Substitutions in a minibinder against the head-to-tail stopper

The target was the head-to-tail stopper, with the sequence: MNLMTEPIGLKTRGAPVDGEFDDYGNQVYGSDIVSVRYGWYEPRSSGEDTSAKDQQVYGYWVVLPLDAPIAGADAVVLFGTVGDDGQMVGGEHYKVVGQPGRQPAGFLVPGFIKAAVERVTG

The starting binder had the sequence: SSLKEKLEMIEEAFEILVEEFESSVEKLKKQAEEEGESEESLQSTIRIVFKFIVAGFLNKAEEILNSN

A model of the two together, with the target as the first chain:
Amino acid sequence: MNLMTEPIGLKTRGAPVDGEFDDYGNQVYGSDIVSVRYGWYEPRSSGEDTSAKDQQVYGYWVVLPLDAPIAGADAVVLFGTVGDDGQMVGGEHYKVVGQPGRQPAGFLVPGFIKAAVERVTG
Amino acid sequence: SSLKEKLEMIEEAFEILVEEFESSVEKLKKQAEEEGESEESLQSTIRIVFKFIVAGFLNKAEEILNSN
């Protein structure tokens, strides 16, 4: 049984374009890159709310392998699919809330990153 | 192996699961106290760890059942 089966996108700014600067002198960067890692996610709840069936899910706990580039990610993409080129297609964009936790590997427990994410409006 | 022998091996693997879960929870509680982690976040991490340990146990049980 493998729990790390859901494709999760980690959206980052592309590499700097050598020698290209905008009209204000800022470095020009390539197109956004979505790095795909396999993990899982589950709804975040307050835990104390007894009216769960009326509650909309606005955020998730996301579990990722330790090599996931979460620190540089502008967005986490959930519910997307992986196309033939290995890139994520579609999905919903979420913002990391707070600082992601890193848990080292144990005997039977793999190391993982745990992050709280919330829906990005707009 | 007989079915009885396989079930005994699975029971032994389950005892390892229990020991690892208890050890992991103790470690996670200590880390949470030291780092000031919220109770909600700690419980989320414990739940995640439990799922990983159970998955590992089920993989071991499948290996035992499929062994000669």

Every complex described here was modeled, and every binding outcome was predicted from those models rather than measured.

Following Q31E+Q43E+V49T, predicted binding to the target was essentially unaltered. Val49, in the binder's second helix, had rested against target Phe112, whereas the more polar threonine only grazed that ring and Gln103. Binder Gln31 and Gln43 had little or no contact to lose. The starting design remained the running best.

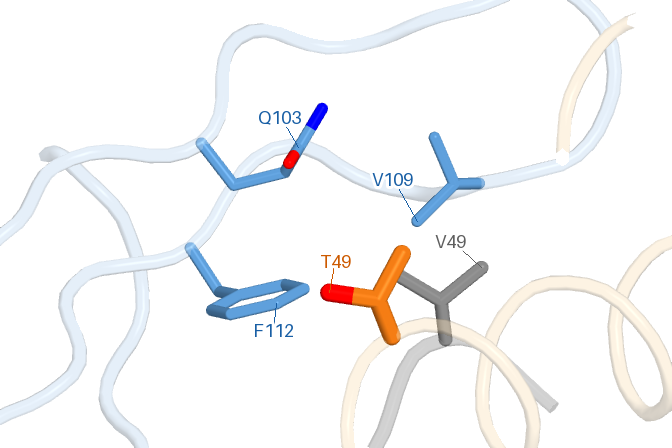
V49T beside target Gln103, Val109 and Phe112, with the old side chain in gray, the new one in orange and target residues in blue. Only one of the repeated predictions is pictured each time, with dashes for its possible hydrogen bonds; the discussion ignores those that don't recur across predictions.

With F52Y, predicted affinity diminished versus the running best. Binder Phe52 had reached from the second helix into a hydrophobic patch formed by target Leu3, Met4, Trp40, Val63, Val109, Pro110 and Phe112. The tyrosine design could not be placed reliably on the target. A plausible cause was the cost of burying a hydroxyl among nonpolar side chains.

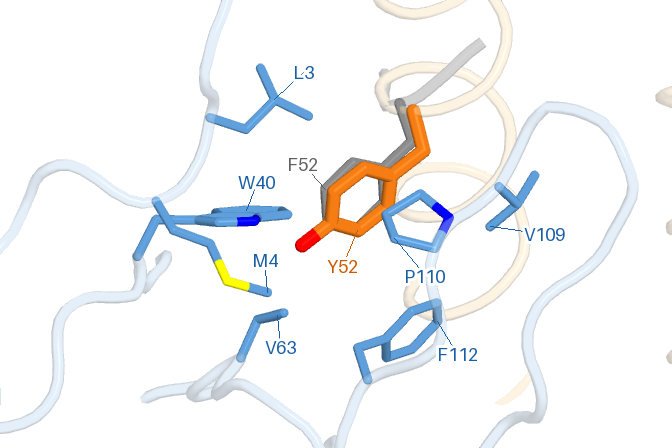
F52Y among target Leu3, Met4, Trp40, Val63, Val109, Pro110 and Phe112.

For A55V, the model expected binding to hold. Alanine and valine at this second-helix position both lay against target Met1 and Leu3, so the added methyl groups found no new partner. Ala55 was kept.

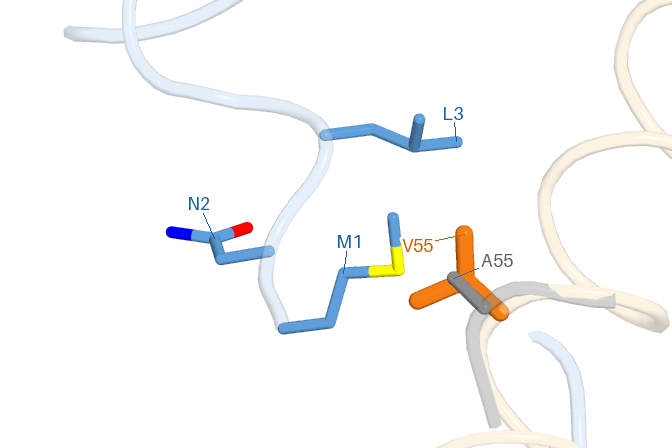
A55V beside target Met1, Asn2 and Leu3.

After K51R, the binder was predicted to hold the target about as tightly as the running best did. Like the lysine it replaced in the second helix, arginine leaned on target Trp40 and formed a salt bridge with Glu42. Either long, positive side chain apparently served, and lysine stayed.

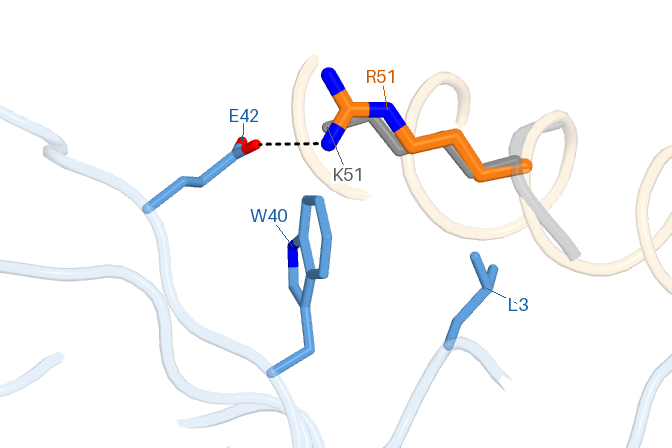
K51R beside target Leu3, Trp40 and Glu42.

When it came to K27R, predicted binding got better. Lys27, in the binder's first helix, had only brushed target Pro104. Arginine settled against that proline and hydrogen-bonded to target Gln103, probably because its flat guanidinium group offers both a packing surface and several donors. Binder Ile16 also gained contact with target Leu108. This design became the running best.

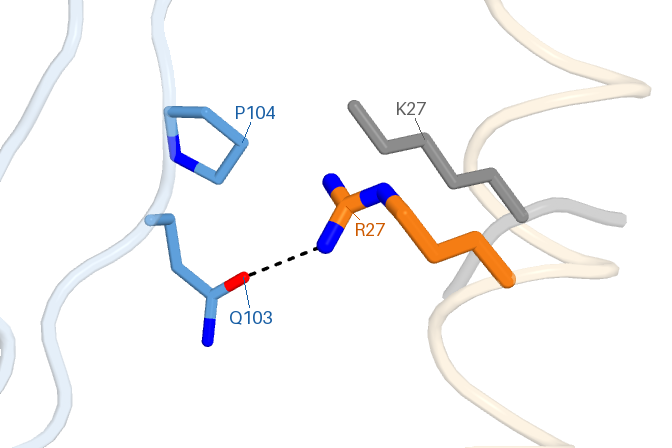
K27R beside target Gln103 and Pro104.

Following E37K, computed binding was largely unchanged. Glu37, in the loop between the binder's helices, had made only marginal contact with target Lys114 in the running best. Lysine instead hydrogen-bonded to the backbone of target Gln99, while binder Leu28 and Gln31 engaged target Gln103. The added contacts brought no evident benefit, and the substitution was not kept.

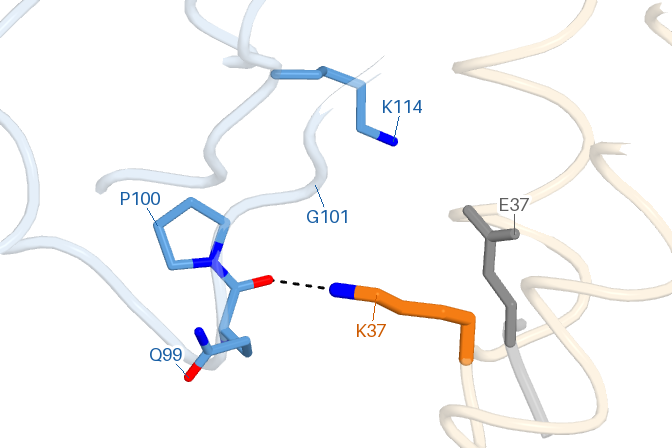
E37K near target Gln99, Pro100, Gly101 and Lys114.

With S41V+A55F+N59W, modeled affinity fell below that of the running best. Binder Ser41 had touched target Trp61 and hydrogen-bonded to Lys114. Farther along the second helix, Ala55 had met target Met1 and Leu3, and Asn59 had hydrogen-bonded to the Met1 backbone. No dependable bound arrangement emerged. Lost hydrogen bonds or added bulk could have been responsible, but their effects could not be separated.

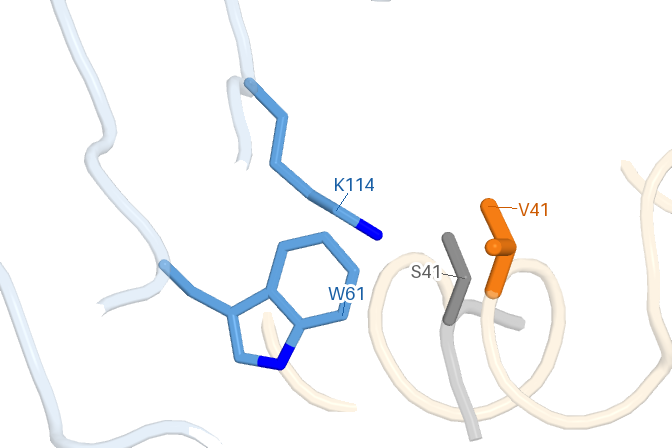
S41V beside target Trp61 and Lys114.

For K51M, the model expected binding to stay level. Methionine preserved the contact with target Trp40 but gave up the salt bridge to Glu42, suggesting that this charge pair contributed little on balance. The running best kept Lys51.

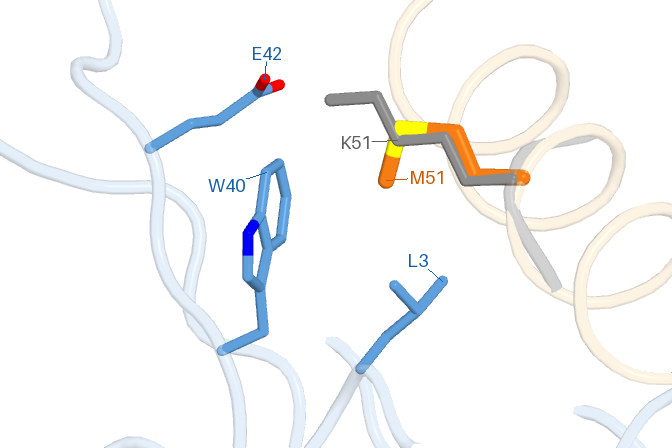
K51M beside target Leu3, Trp40 and Glu42.

After R27Q+F52R+N59Y, the binder was predicted to hold the target far more loosely than the running best did, and its placement was uncertain. The design replaced the arginine that engaged target Gln103 and Pro104, the asparagine bonded to target Met1, and the phenylalanine in the hydrophobic patch. Putting a charge into that patch was a likely cause, although F52R was not tested alone.

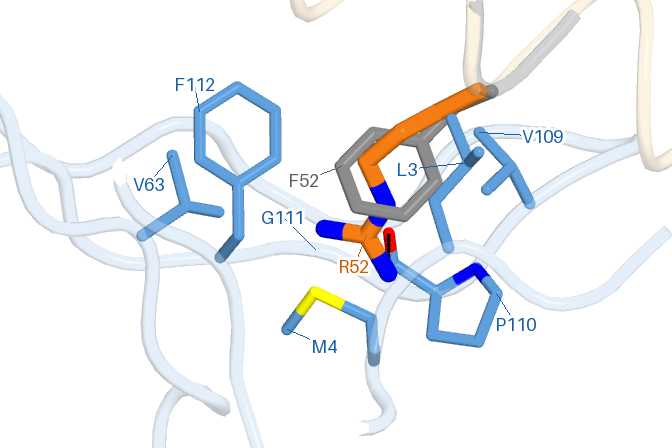
F52R among target Leu3, Met4, Val63, Val109, Pro110 and Phe112.

When it came to K51R again, now with Arg27 present, predicted binding stayed where it was. Arginine once more reproduced the lysine's contact with target Trp40 and its salt bridge with Glu42, and it was not carried forward.

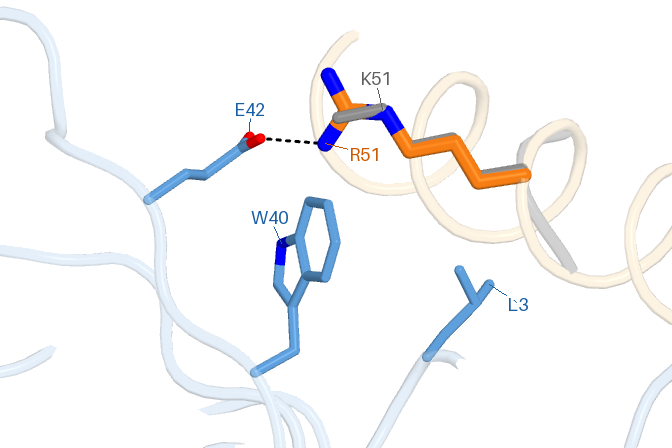
K51R with target Leu3, Trp40 and Glu42.

Following A13L, predicted binding was greatly enhanced. Ala13, in the binder's first helix, had made no consistent contact, and leucine reached target Phe107 and Leu108 only lightly. Binder Lys60 now lay against both of those loop residues, while Ile16 lost its contact with Leu108. The leucine may have helped seat the helices around this nonpolar loop, but its own contacts hardly explained so large a gain. This design became the running best.

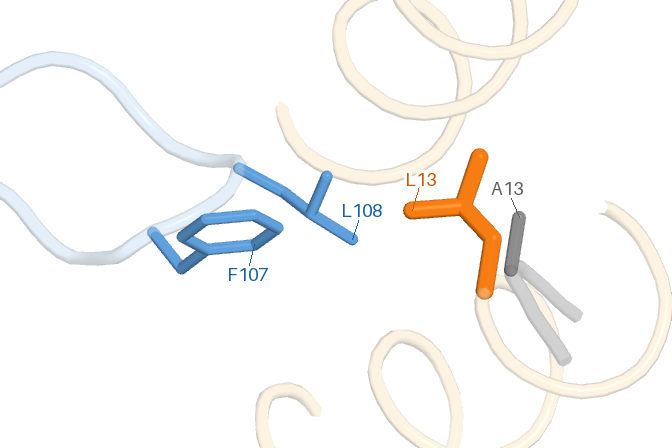
A13L near target Phe107 and Leu108.

With E26A+S44A+I53T, the predicted affinity of the running best was retained. Binder position 26 stayed clear of the target, and Thr53 met target Leu108 as isoleucine had. Ala44 kept the serine's contact with target Trp61 but lost its hydrogen bond to Lys114. A salt bridge from binder Glu37 to that lysine may have offset this loss and some lost packing elsewhere. The running best was unchanged.

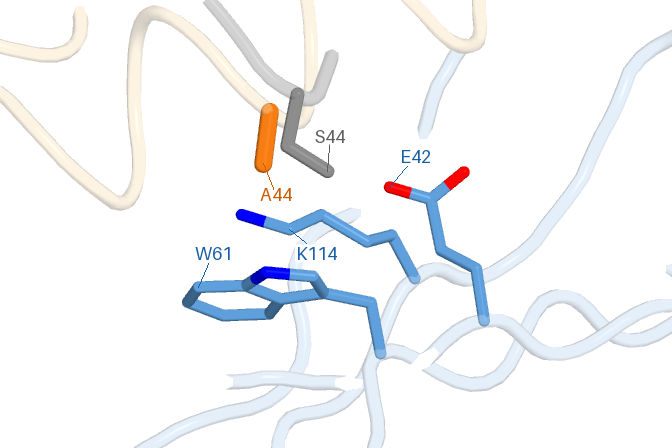
S44A near target Glu42, Trp61 and Lys114.

For S41N, the model expected binding to hold steady. Asparagine, another compact polar residue, matched the serine's contact with target Trp61 and its backbone and side-chain hydrogen bonds with Lys114. Serine was retained.

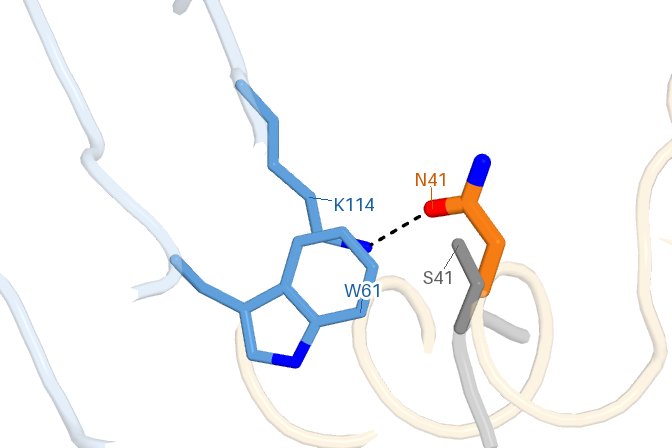
S41N beside target Trp61 and Lys114.

After L17A+S44A+A55M, the binder was predicted to hold the target more tightly than the running best did. Shortening Leu17 in the first helix left only a glancing contact with target Leu108. Ala44 again stayed on target Trp61 and lost the hydrogen bond to Lys114, which paired with binder Glu37. Met55 lay against target Met1 but not Leu3, and binder Ile53 shifted from target Leu108 to Val109. These contacts did not clearly explain the gain, and no single substitution could be credited. All three passed into the new running best.

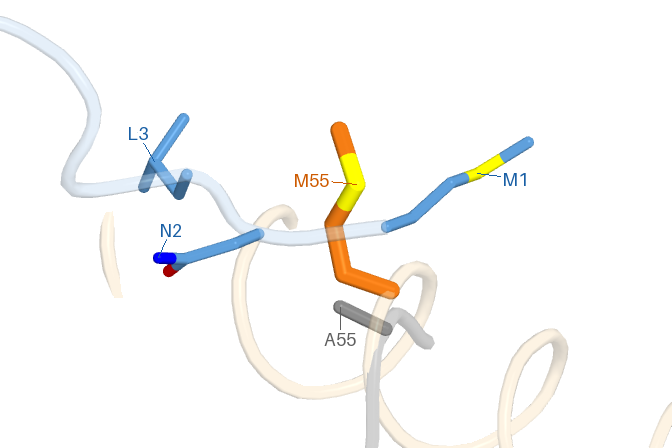
A55M beside target Met1, Asn2 and Leu3.

When it came to S41V+I48L+K51M, predicted binding got much worse. Val41 still touched target Trp61 but no longer hydrogen-bonded to Lys114. Leu48, in the middle of the second helix, stayed on target Val63 and Phe112 but traded Lys114 for Trp40. Met51 lost the salt bridge to target Glu42, and binder Arg27 let go of target Gln103 and Pro104. Since K51M alone had been tolerated earlier, the weakened grip on Lys114 seemed the likelier cause. The design was set aside.

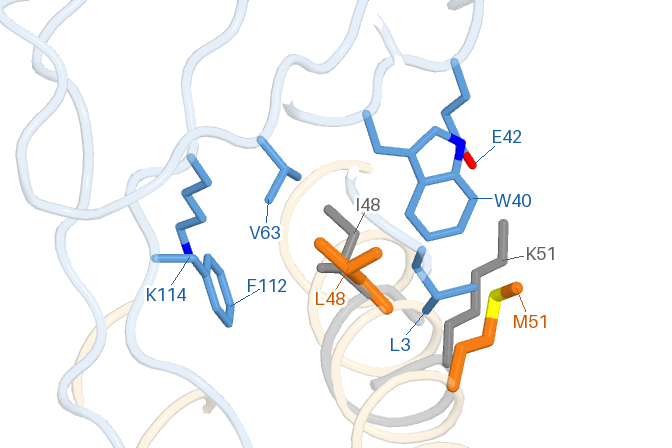
I48L+K51M among target Leu3, Trp40, Glu42, Val63, Phe112 and Lys114.

Following E20K+E37F+V49N, computed binding was reduced. Glu20, in the binder's first helix, had hydrogen-bonded to the backbone of target Phe107, Leu108 and Val109. A lysine side chain cannot accept such bonds, and it merely touched Phe107. Phe37 lost the salt bridge to target Lys114, while Asn49 left target Phe112 to hydrogen-bond with Gln103, which binder Arg27 and Gln31 released. Any of these changes could have contributed, and none was kept.

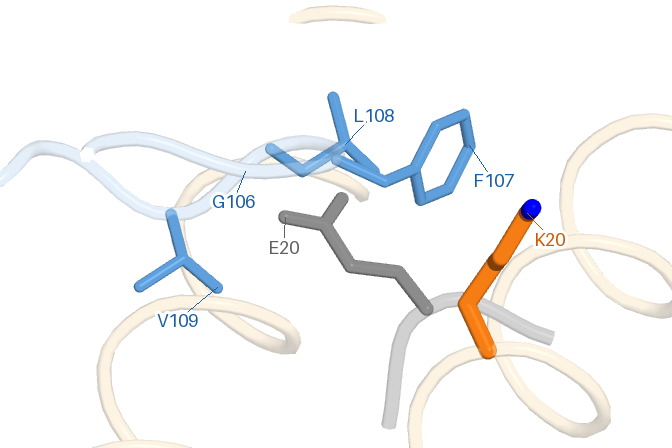
E20K beside target Gly106, Phe107, Leu108 and Val109.

With R27S+F52Y+M55L, predicted affinity dropped far below that of the running best. Ser27 no longer reached target Gln103 or Pro104. Tyr52 kept the phenylalanine's neighbors, and Leu55 touched target Leu3 as well as Met1. The earlier single substitutions suggested that both losing the arginine and adding the hydroxyl were costly, though their shares here were unknown.

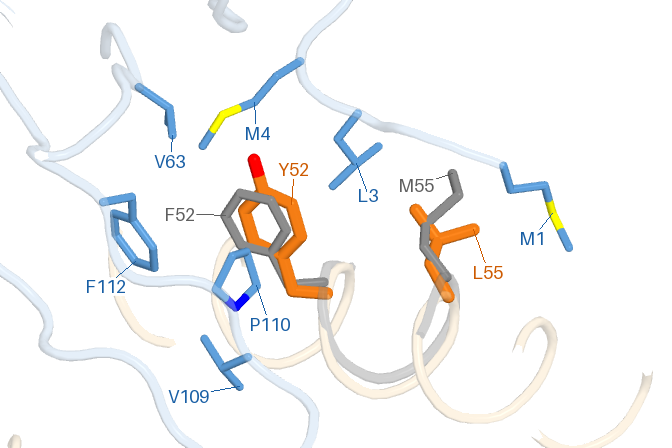
F52Y+M55L among target Met1, Leu3, Met4, Val63, Val109, Pro110 and Phe112.

The best design overall carried A13L+L17A+K27R+S44A+A55M. It had a confidently modeled interface and was predicted to bind far better than the starting design. Its sequence was: SSLKEKLEMIEELFEIAVEEFESSVERLKKQAEEEGESEESLQATIRIVFKFIVMGFLNKAEEILNSN

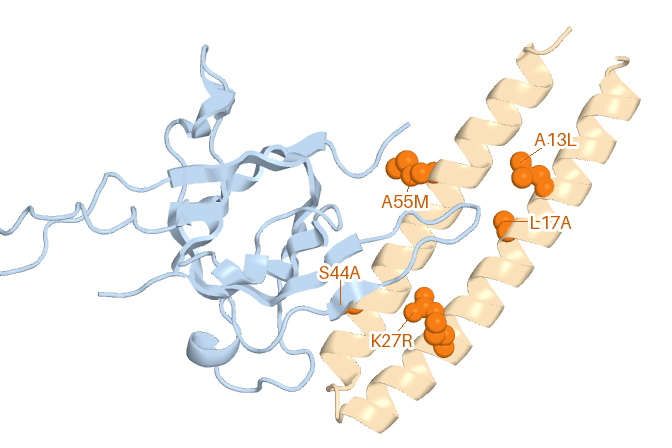
The whole final complex, with the target in pale blue, the binder in pale orange and the side chains that differ from the start as orange spheres.

The predictions favored a binder with a nonpolar center on its second helix: Phe52 in the patch formed by target Leu3, Met4, Val63, Val109, Pro110 and Phe112, flanked by binder Ile48, Val49 and Ile53. On the first helix, single substitutions supported arginine at 27, against target Gln103 and Pro104, and leucine at 13, near target Phe107 and Leu108. Combined substitutions gave less direct support for glutamate at 20 to bind that loop's backbone, a compact polar residue at 41 for target Lys114, and asparagine at 59 for target Met1.

Binder position 51 accepted lysine, arginine or methionine, position 37 either charge, position 44 serine or alanine, and position 55 alanine, valine or methionine. The clearest thing to avoid was a hydroxyl, and probably a charge, at 52. The predictions also disfavored designs that shortened Arg27, reversed the charge of Glu20 or placed valine at 41, although each of those changes appeared only alongside others.